# Nanobody design against acetolactate synthase

The target was acetolactate synthase from Eubacteriales. All structures and outcomes here were computed, so they are plausible predictions that no measurement has confirmed.

Target sequence: MIIKQLSVFVENKKGKLGFITEKLAENDVDISALSLADTTDFGVLRLIVDKPDVAYRALMESGVVVRISDVVAVAMDDVPGGVSSALKVLNDKDIGIEYVYACVGKTPGKALMVIKPDELDRAEAELYQAGYGKISPADIYRI

Starting nanobody: EVQLVESGGGVVQPGGSLRLSCVASRIGYKLKMVAWYRQTPGNQRDWLATILSDGFPGYADSVKGRFTVSRDNAKNTVYLQMNSLRPEDTALYYCRDEDRGYWGQGTLVTVSS

Backbone model:
Amino acid sequence: MIIKQLSVFVENKKGKLGFITEKLAENDVDISALSLADTTDFGVLRLIVDKPDVAYRALMESGVVVRISDVVAVAMDDVPGGVSSALKVLNDKDIGIEYVYACVGKTPGKALMVIKPDELDRAEAELYQAGYGKISPADIYRI
Amino acid sequence: EVQLVESGGGVVQPGGSLRLSCVASRIGYKLKMVAWYRQTPGNQRDWLATILSDGFPGYADSVKGRFTVSRDNAKNTVYLQMNSLRPEDTALYYCRDEDRGYWGQGTLVTVSS
């Protein structure tokens, strides 16, 4: 399933994560998944939220530079090898993967995986055909 | 294995502009997350700007408003546009592939009156 992701640079890490999460809470935005790709000099915060347009506006009006992008969400059984099996589908089809992160899904016994593939629509189609197409908004978001 | 290659450095007067380019040495190696750094003699490399694969940029406070990082994915090239250059911008400029840690050899920028 193609979903929206927020991306934010975190160049001054002290207090910025707290500020971002507080702004989202003030606007009744729920965070489903969060990933921080961190280096010595900067970080990239990636967020899956229930109201991406509200979150974007709230952060932008607060002076935070933010990007909305499309990513693929996959729900799978929360068992050893689940992530590896889904990634193998894309590798077998020679679809590049820029990054991936996983979290506890909203549905008990399921994990949520977020993938940024090189070919978005093709990756979604291949994952659907491999049996990862049974995902709904309730697996991702608090409804 | 893979090196990045910077170009576009040179000598410029204060207030001038330069555009640096960054490419990969290996044909077919796709640049994804790329950052620009600079180094003066006797100092560590300073981070300047980063661009994500989709063109989303981030900047250090020291260069916000003067430097712009951009990319042309069809040419597999990342750029650093440097405006309103000052003598303190004189340095060796590097690009880096942040996914694999590949560096370039650097391109020299000299800002002098």
């Amino acid at each position: 399933m193609i979903i929206k992701q927020l991306s934010v640079f975190v160049e001054n890490k002290k207090g910025k994560l707290g500020f971002i999460t507080e702004k989202l809470a003030e606007n009744d935005v729920d965070i489903s998944a969060l990933s921080l790709a961190d280096t010595t000099d900067f970080g990239v915060l990636r967020l899956i939220v229930d109201k991406p347009d509200v979150a974007y506006r709230a952060l932008m009006e607060s002076g935070v530079v933010v990007r909305i992008s499309d990513v693929v969400a996959v729900a799978m059984d929360d068992v050893p090898g689940g992530v590896s099996s889904a990634l193998k589908v894309l590798n077998d089809k020679d679809i590049g993967i820029e990054y991936v992160y996983a979290c506890v899904g909203k549905t008990p016994g399921k994990a949520l995986m977020v993938i940024k593939p090189d070919e978005l629509d093709r990756a979604e189609a291949e994952l659907y055909q491999a049996g990862y197409g049974k995902i709904s908004p309730a697996d991702i978001y608090r409804i | 294995e893979v090196q990045l290659v910077e170009s576009g450095g040179g000598v410029v007067q204060p207030g001038g502009s330069l555009r640096l380019s960054c490419v990969a040495s290996r044909i077919g190696y796709k640049l994804k997350m790329v950052a620009w750094y600079r180094q003066t003699p006797g100092n560590q490399r300073d981070w300047l700007a980063t661009i994500l694969s989709d063109g989303f940029p981030g900047y250090a406070d020291s260069v916000k408003g003067r430097f712009t990082v951009s990319r042309d994915n069809a040419k597999n090239t990342v750029y650093l546009q440097m405006n309103s250059l000052r003598p303190e911008d004189t340095a060796l400029y590097y690009c880096r592939d942040e996914d694999r840690g590949y560096w370039g050899q650097g391109t020299l920028v000299t800002v002098s009156s």

Residues are numbered sequentially along each chain, without an antibody scheme.

The starting design sat across the target's strands and adjoining loops. In CDR2, Phe56 lay against target Ser7, Phe9, Val65, Val66 and Arg67, while binder Thr50 and Leu52 also met that Phe9. Binder Met33, Trp47, Thr50 and Glu98 surrounded target Phe42. Binder Lys32, Asp54 and Lys64 formed salt bridges with target Asp118, Arg67 and Glu11, respectively, and binder Ser53 hydrogen-bonded to the target's own Glu98. This design was the first reference, meaning the best so far, on which each variant was built.

## CDR2 over the strands and CDR1 near target Asp118

The binder bearing Phe56→Leu and Gly58→Ala was predicted to stick far worse than the reference. It had no reliable pose, so its contacts could not be read. Gly58 had only grazed target Phe9, but this variant could not separate the two edits.

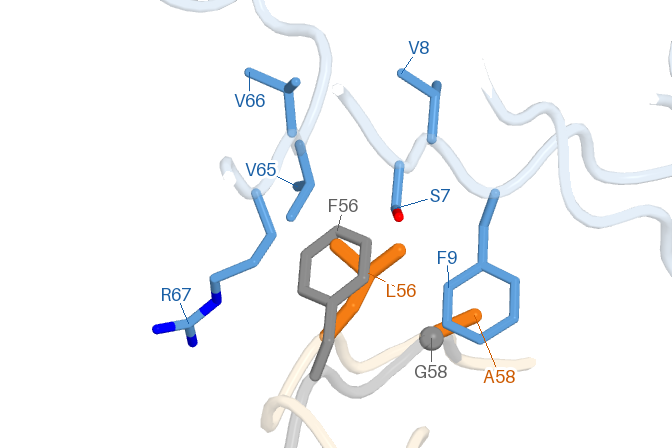
Phe56→Leu and Gly58→Ala near target Phe9, Val65 and Arg67, with old side chains gray, new ones orange and target residues blue. These views use one predicted model apiece and draw its polar contacts as dashes; the text counts only contacts that most of the models share.

The predicted consequence of Gly55→Asp, Pro57→Leu and Gly58→Leu was greatly weakened binding. No convincing placement emerged. The original residues hardly touched the target, but glycine and proline have unusual backbone preferences, so replacing them may have reshaped CDR2.

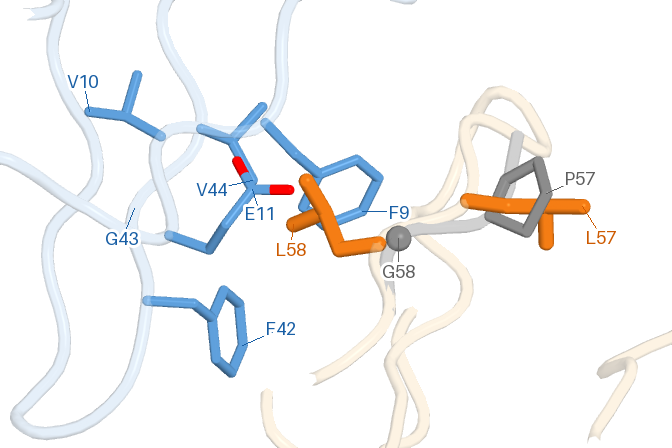
Gly58→Leu and Pro57→Leu, laid onto the reference pose near target Phe9, Glu11 and Phe42.

Lys32→Tyr with Pro57→Thr moved predicted binding up, and this variant became the reference. Tyr32 replaced the salt bridge to target Asp118 with a hydrogen bond and rested against both target Glu98 and Asp118, while Thr57 merely brushed target Val65. Elsewhere, binder Trp47 gained contact with target Phe9 as Leu52 lost it, and binder Asp54 gained a hydrogen bond to target Ser69. A ring tipped with a hydroxyl may suit the acidic patch, though either edit could have been responsible.

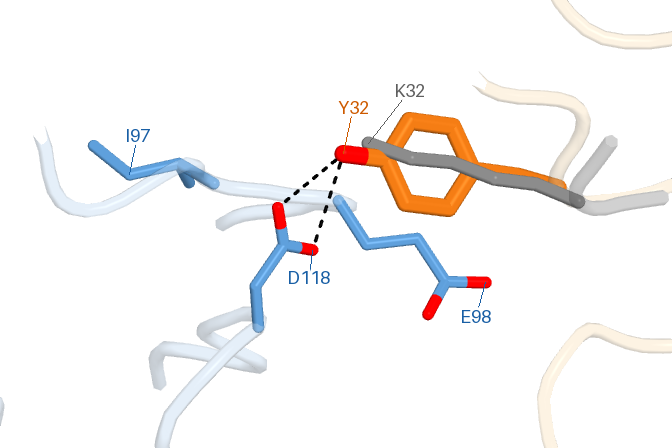
Lys32→Tyr beside target Ile97, Glu98 and Asp118.

The binder bearing Phe56→Leu as its only new edit was predicted to stick better, and it became the reference. Leucine kept the ring's partners and added target Val8, perhaps fitting the strands more closely. Binder Asp54 now rested against target Arg67 without a salt bridge. This suggested that Ala58 had caused the earlier loss, although the background had since changed.

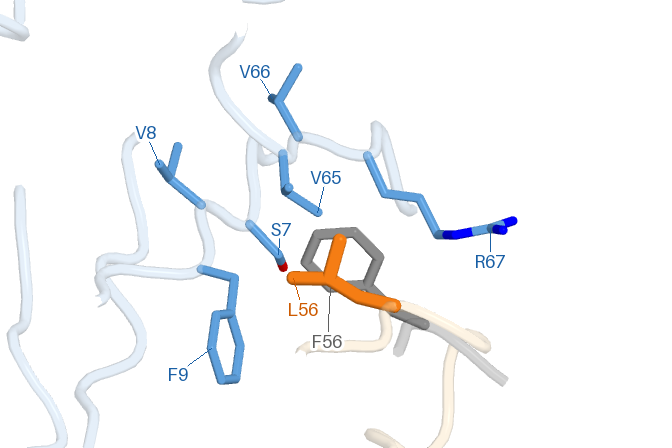
Phe56→Leu among target Ser7, Val8, Phe9, Val65, Val66 and Arg67.

The computed consequence of Tyr32→Glu and Gly58→Arg was much weaker binding. The pose was uncertain. Glutamate may have been repelled by target Glu98 and Asp118, and arginine may have been too bulky beside target Phe9.

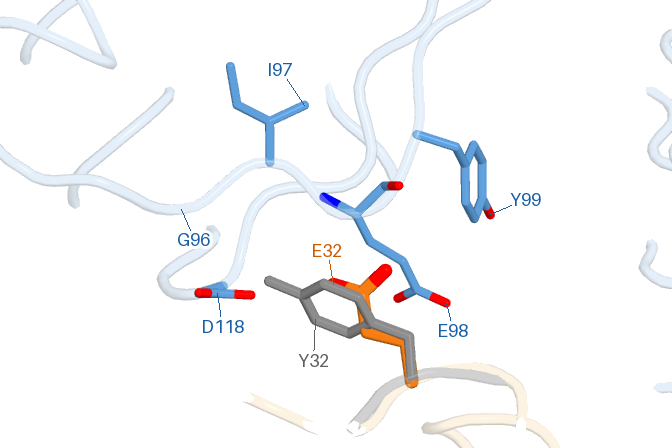
Tyr32→Glu, laid onto the reference pose near target Glu98 and Asp118.

Thr57→Leu with Gly58→Val sent predicted binding far down. Leu57 stayed peripheral. Val58 pressed against target Phe9, but binder Thr50 and Leu56 lost that ring, and Leu56 also lost target Val8. The new side chain at 58 seemed to displace more useful packing.

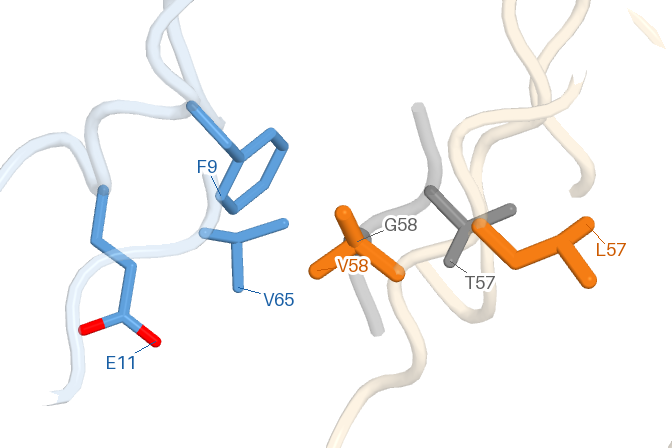
Gly58→Val and Thr57→Leu near target Phe9, Glu11 and Val65.

## Around target Phe42

The binder bearing Lys30→Asn, Thr50→Met and Glu98→Val was expected to stick better than the reference, and all three edits were carried forward. Asn30 hydrogen-bonded to target Asp118, where lysine had simply rested. Met50 still met target Phe9 and Phe42, and Val98 still met Phe42. Binder Tyr37 gained a hydrogen bond to target Asp41, while binder Asp54 stopped packing against target Arg67. More hydrophobic neighbours plausibly suited the two rings, but no edit was tested alone.

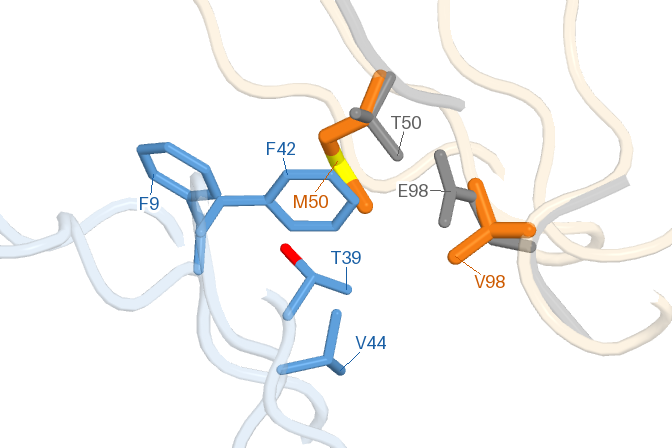
Thr50→Met and Glu98→Val around target Phe9, Thr39, Phe42 and Val44.

Met33→Ser resulted in greatly weakened predicted binding. Methionine had covered target Phe42 and Val44, whereas serine only skimmed target Arg46 and Glu98. This single edit pointed to a need for nonpolar reach here.

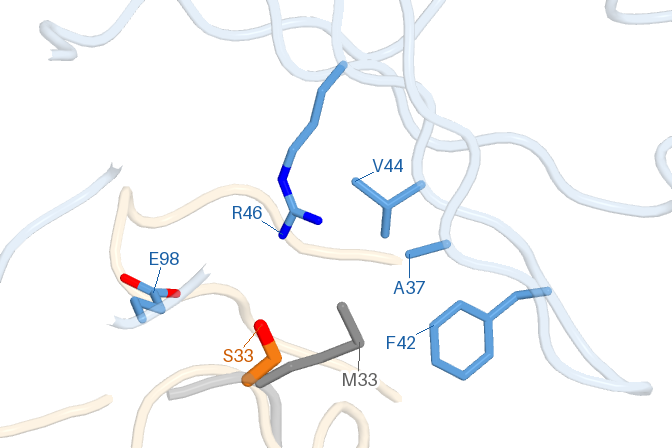
Met33→Ser near target Phe42, Val44, Arg46 and Glu98.

## CDR2 from target Arg67 to Glu98, and neighbouring CDR1

With Asn30→Ser, Asp54→Ala and Leu56→Ile, modelled binding fell far below the reference. Ser30 lost the hydrogen bond to target Asp118. Ala54 gave up a hydrogen bond to target Ser7 and a backbone hydrogen bond with Arg67, which Ile56 also ceased to touch. Any of these losses could have mattered.

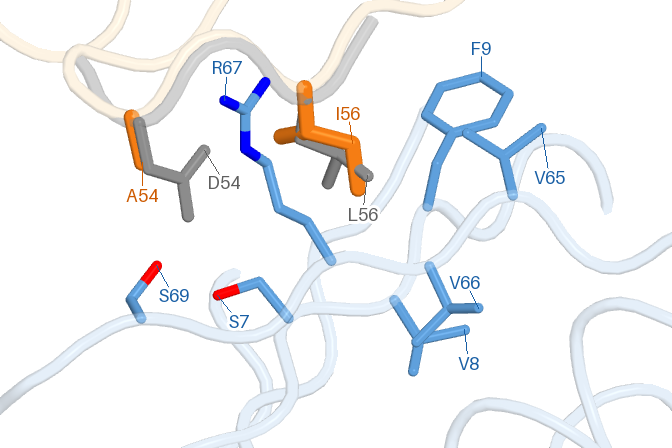
Leu56→Ile and Asp54→Ala near target Ser7, Phe9, Arg67 and Ser69.

The binder bearing Leu52→Ile, Leu56→Ile and Thr57→Phe was predicted to hold on far less well. Ile52 kept target Val44, Ile56 lost target Val8, and Phe57 made only glancing contacts. These modest changes did not explain so large a drop.

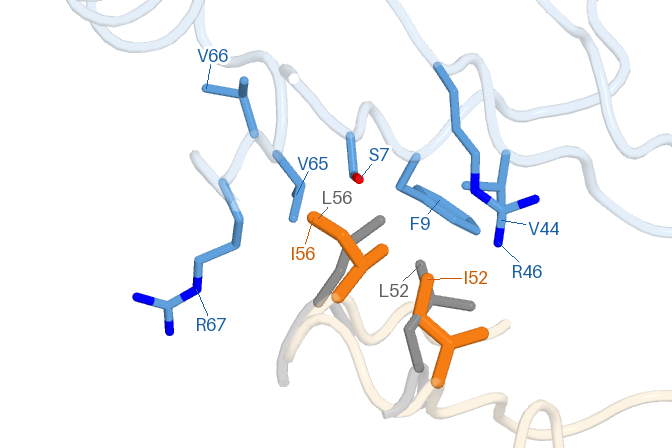
Leu56→Ile and Leu52→Ile near target Phe9, Val44 and Val65.

The predicted consequence of Thr57→Ser was essentially preserved binding, and the reference kept threonine. Both residues only brushed target Phe9 and Val65, so the methyl group apparently contributed little.

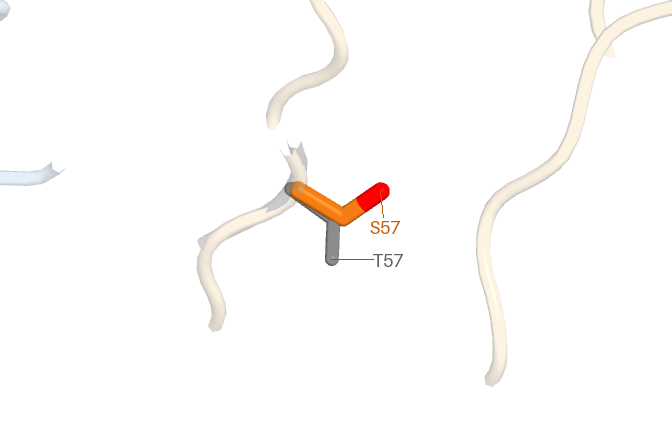
Thr57→Ser, with no target residue near enough to be drawn.

Asp54→Tyr with Leu56→Asp took computed binding sharply down. No dependable pose remained. The edits replaced a small hydrogen-bonding residue with a bulky ring and put a charge at a largely nonpolar patch, either of which could have been costly.

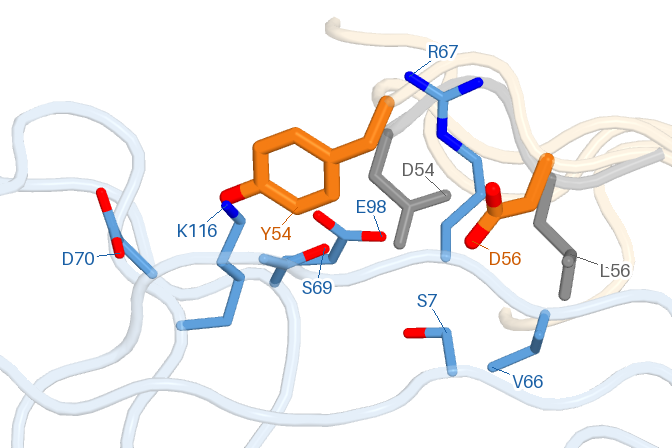
Leu56→Asp and Asp54→Tyr, laid onto the reference pose near target Ser7, Val66, Arg67 and Ser69.

The binder bearing Ser53→Gly was predicted to stick much worse than the reference. The hydrogen bond to target Glu98 disappeared, and glycine may also have loosened the loop. Binder Asp99 no longer sat close to that same acid, but any relief of repulsion apparently did not compensate.

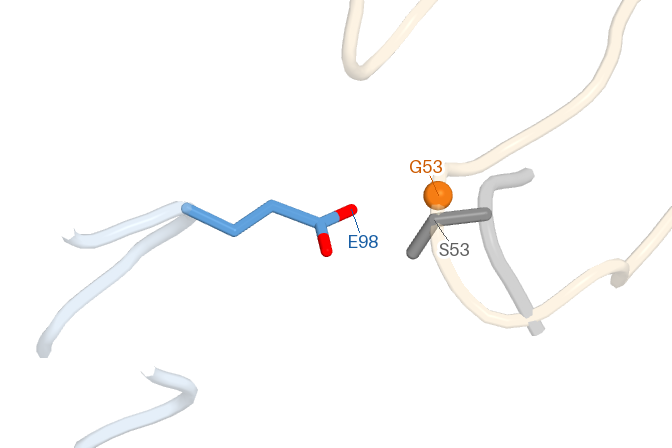
Ser53→Gly beside target Glu98.

Ser53→Thr, Gly55→Ser and Leu56→Phe together weakened predicted binding. Thr53 kept the hydrogen bond to target Glu98, Ser55 stayed marginal, and Phe56 retained leucine's partners. Binder Tyr32 and Met50 gained packing against target Ile97 and Val44, respectively. However, the hydrogen bonds from binder Tyr37 to target Asp41 and binder Asp54 to target Ser7 were lost, perhaps outweighing those gains.

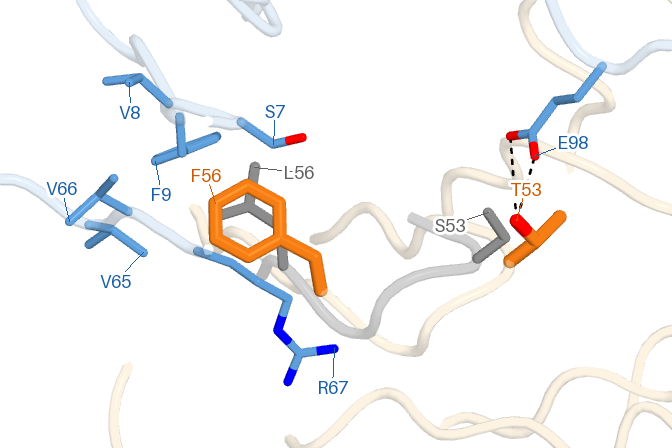
Leu56→Phe and Ser53→Thr near target Ser7, Phe9, Arg67 and Glu98.

Leu56→Asn put expected binding far below the reference. Leucine had spanned two stretches of the target, whereas this variant could not be placed with confidence. Since the two side chains are similar in size, polarity was the likely problem.

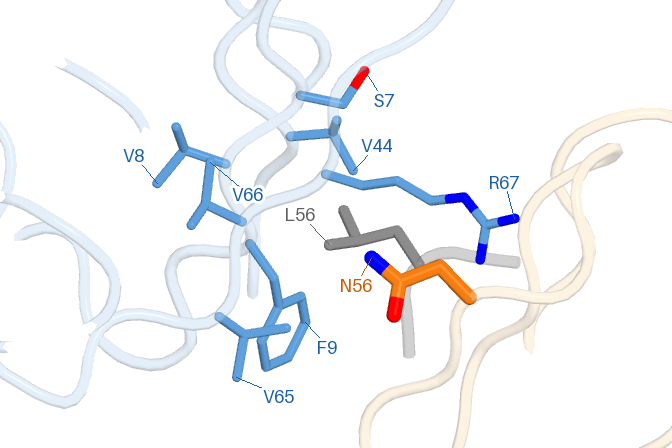
Leu56→Asn near target Val8, Phe9, Val65 and Val66.

The binder bearing Ser53→Asn, Gly55→Glu and Leu56→Phe was predicted to stick far worse. Asn53 made no hydrogen bond to target Glu98, and Glu55 formed no salt bridge with nearby target Arg67. Phe56 kept leucine's partners, but the bonds to target Asp41 and Ser7 again disappeared. The missing bond at 53 may explain why this variant fared worse than the one with threonine there.

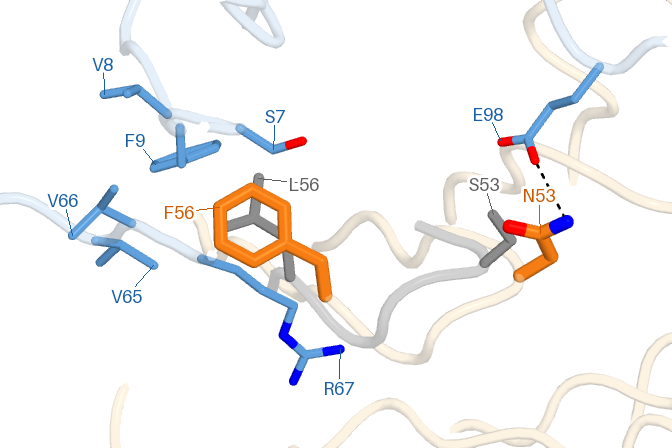
Leu56→Phe and Ser53→Asn near target Ser7, Phe9, Arg67 and Glu98.

The modelled consequence of Tyr32→Glu, Thr57→Asp and Gly58→Ile was severely weakened binding. There was no trustworthy pose to inspect. Repulsion at the acidic patch and crowding beside target Phe9 were again plausible causes.

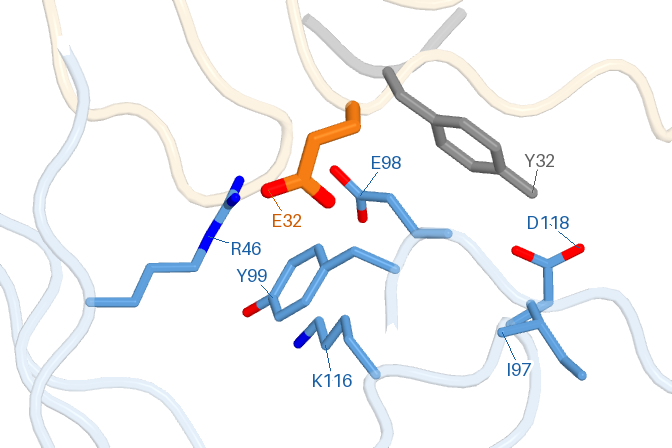
Tyr32→Glu, laid onto the reference pose near target Arg46, Glu98, Lys116 and Asp118.

## The whole interface

The best design carried Lys30→Asn, Lys32→Tyr, Thr50→Met, Phe56→Leu, Pro57→Thr and Glu98→Val. It was predicted to bind far better than the start, with a confidently modelled interface.

Final sequence: EVQLVESGGGVVQPGGSLRLSCVASRIGYNLYMVAWYRQTPGNQRDWLAMILSDGLTGYADSVKGRFTVSRDNAKNTVYLQMNSLRPEDTALYYCRDVDRGYWGQGTLVTVSS

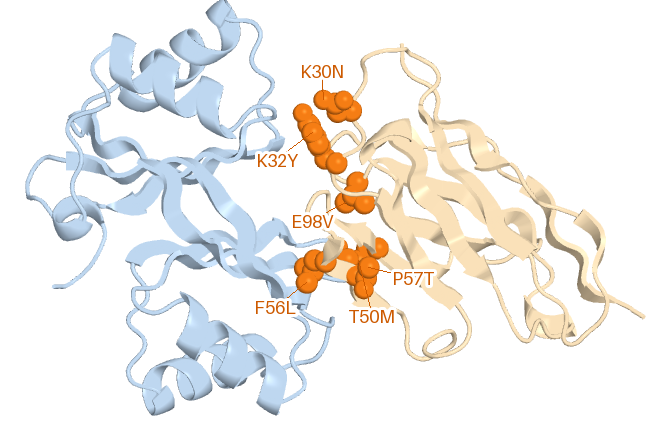
The final complex, with the target pale blue, the binder pale orange and side chains that differ from the start as orange spheres.

The predictions favored a hydrophobic centre: binder Leu56 on the strands around target Val8, Phe9 and Val66, and binder Met33 on target Phe42 and Val44. Single edits supported both. Binder Met50 and Val98 joined Trp47 around Phe42, although their support came only from a combined variant.

Around that centre they favored hydrogen bonds, most clearly from binder Ser53 to target Glu98. Less directly supported were neutral donors at binder 30 and 32 facing target Asp118, and binder Asp54 beside target Ser7 and Arg67. Binder position 57 accepted threonine or serine.

On the binder, the predictions argued against a polar residue at 56, a short polar one at 33, and loss of the hydroxyl at 53. Glutamate at 32, isoleucine at 56 and every tested replacement of Gly55 or Gly58 also accompanied weaker predicted binding, though always alongside other edits.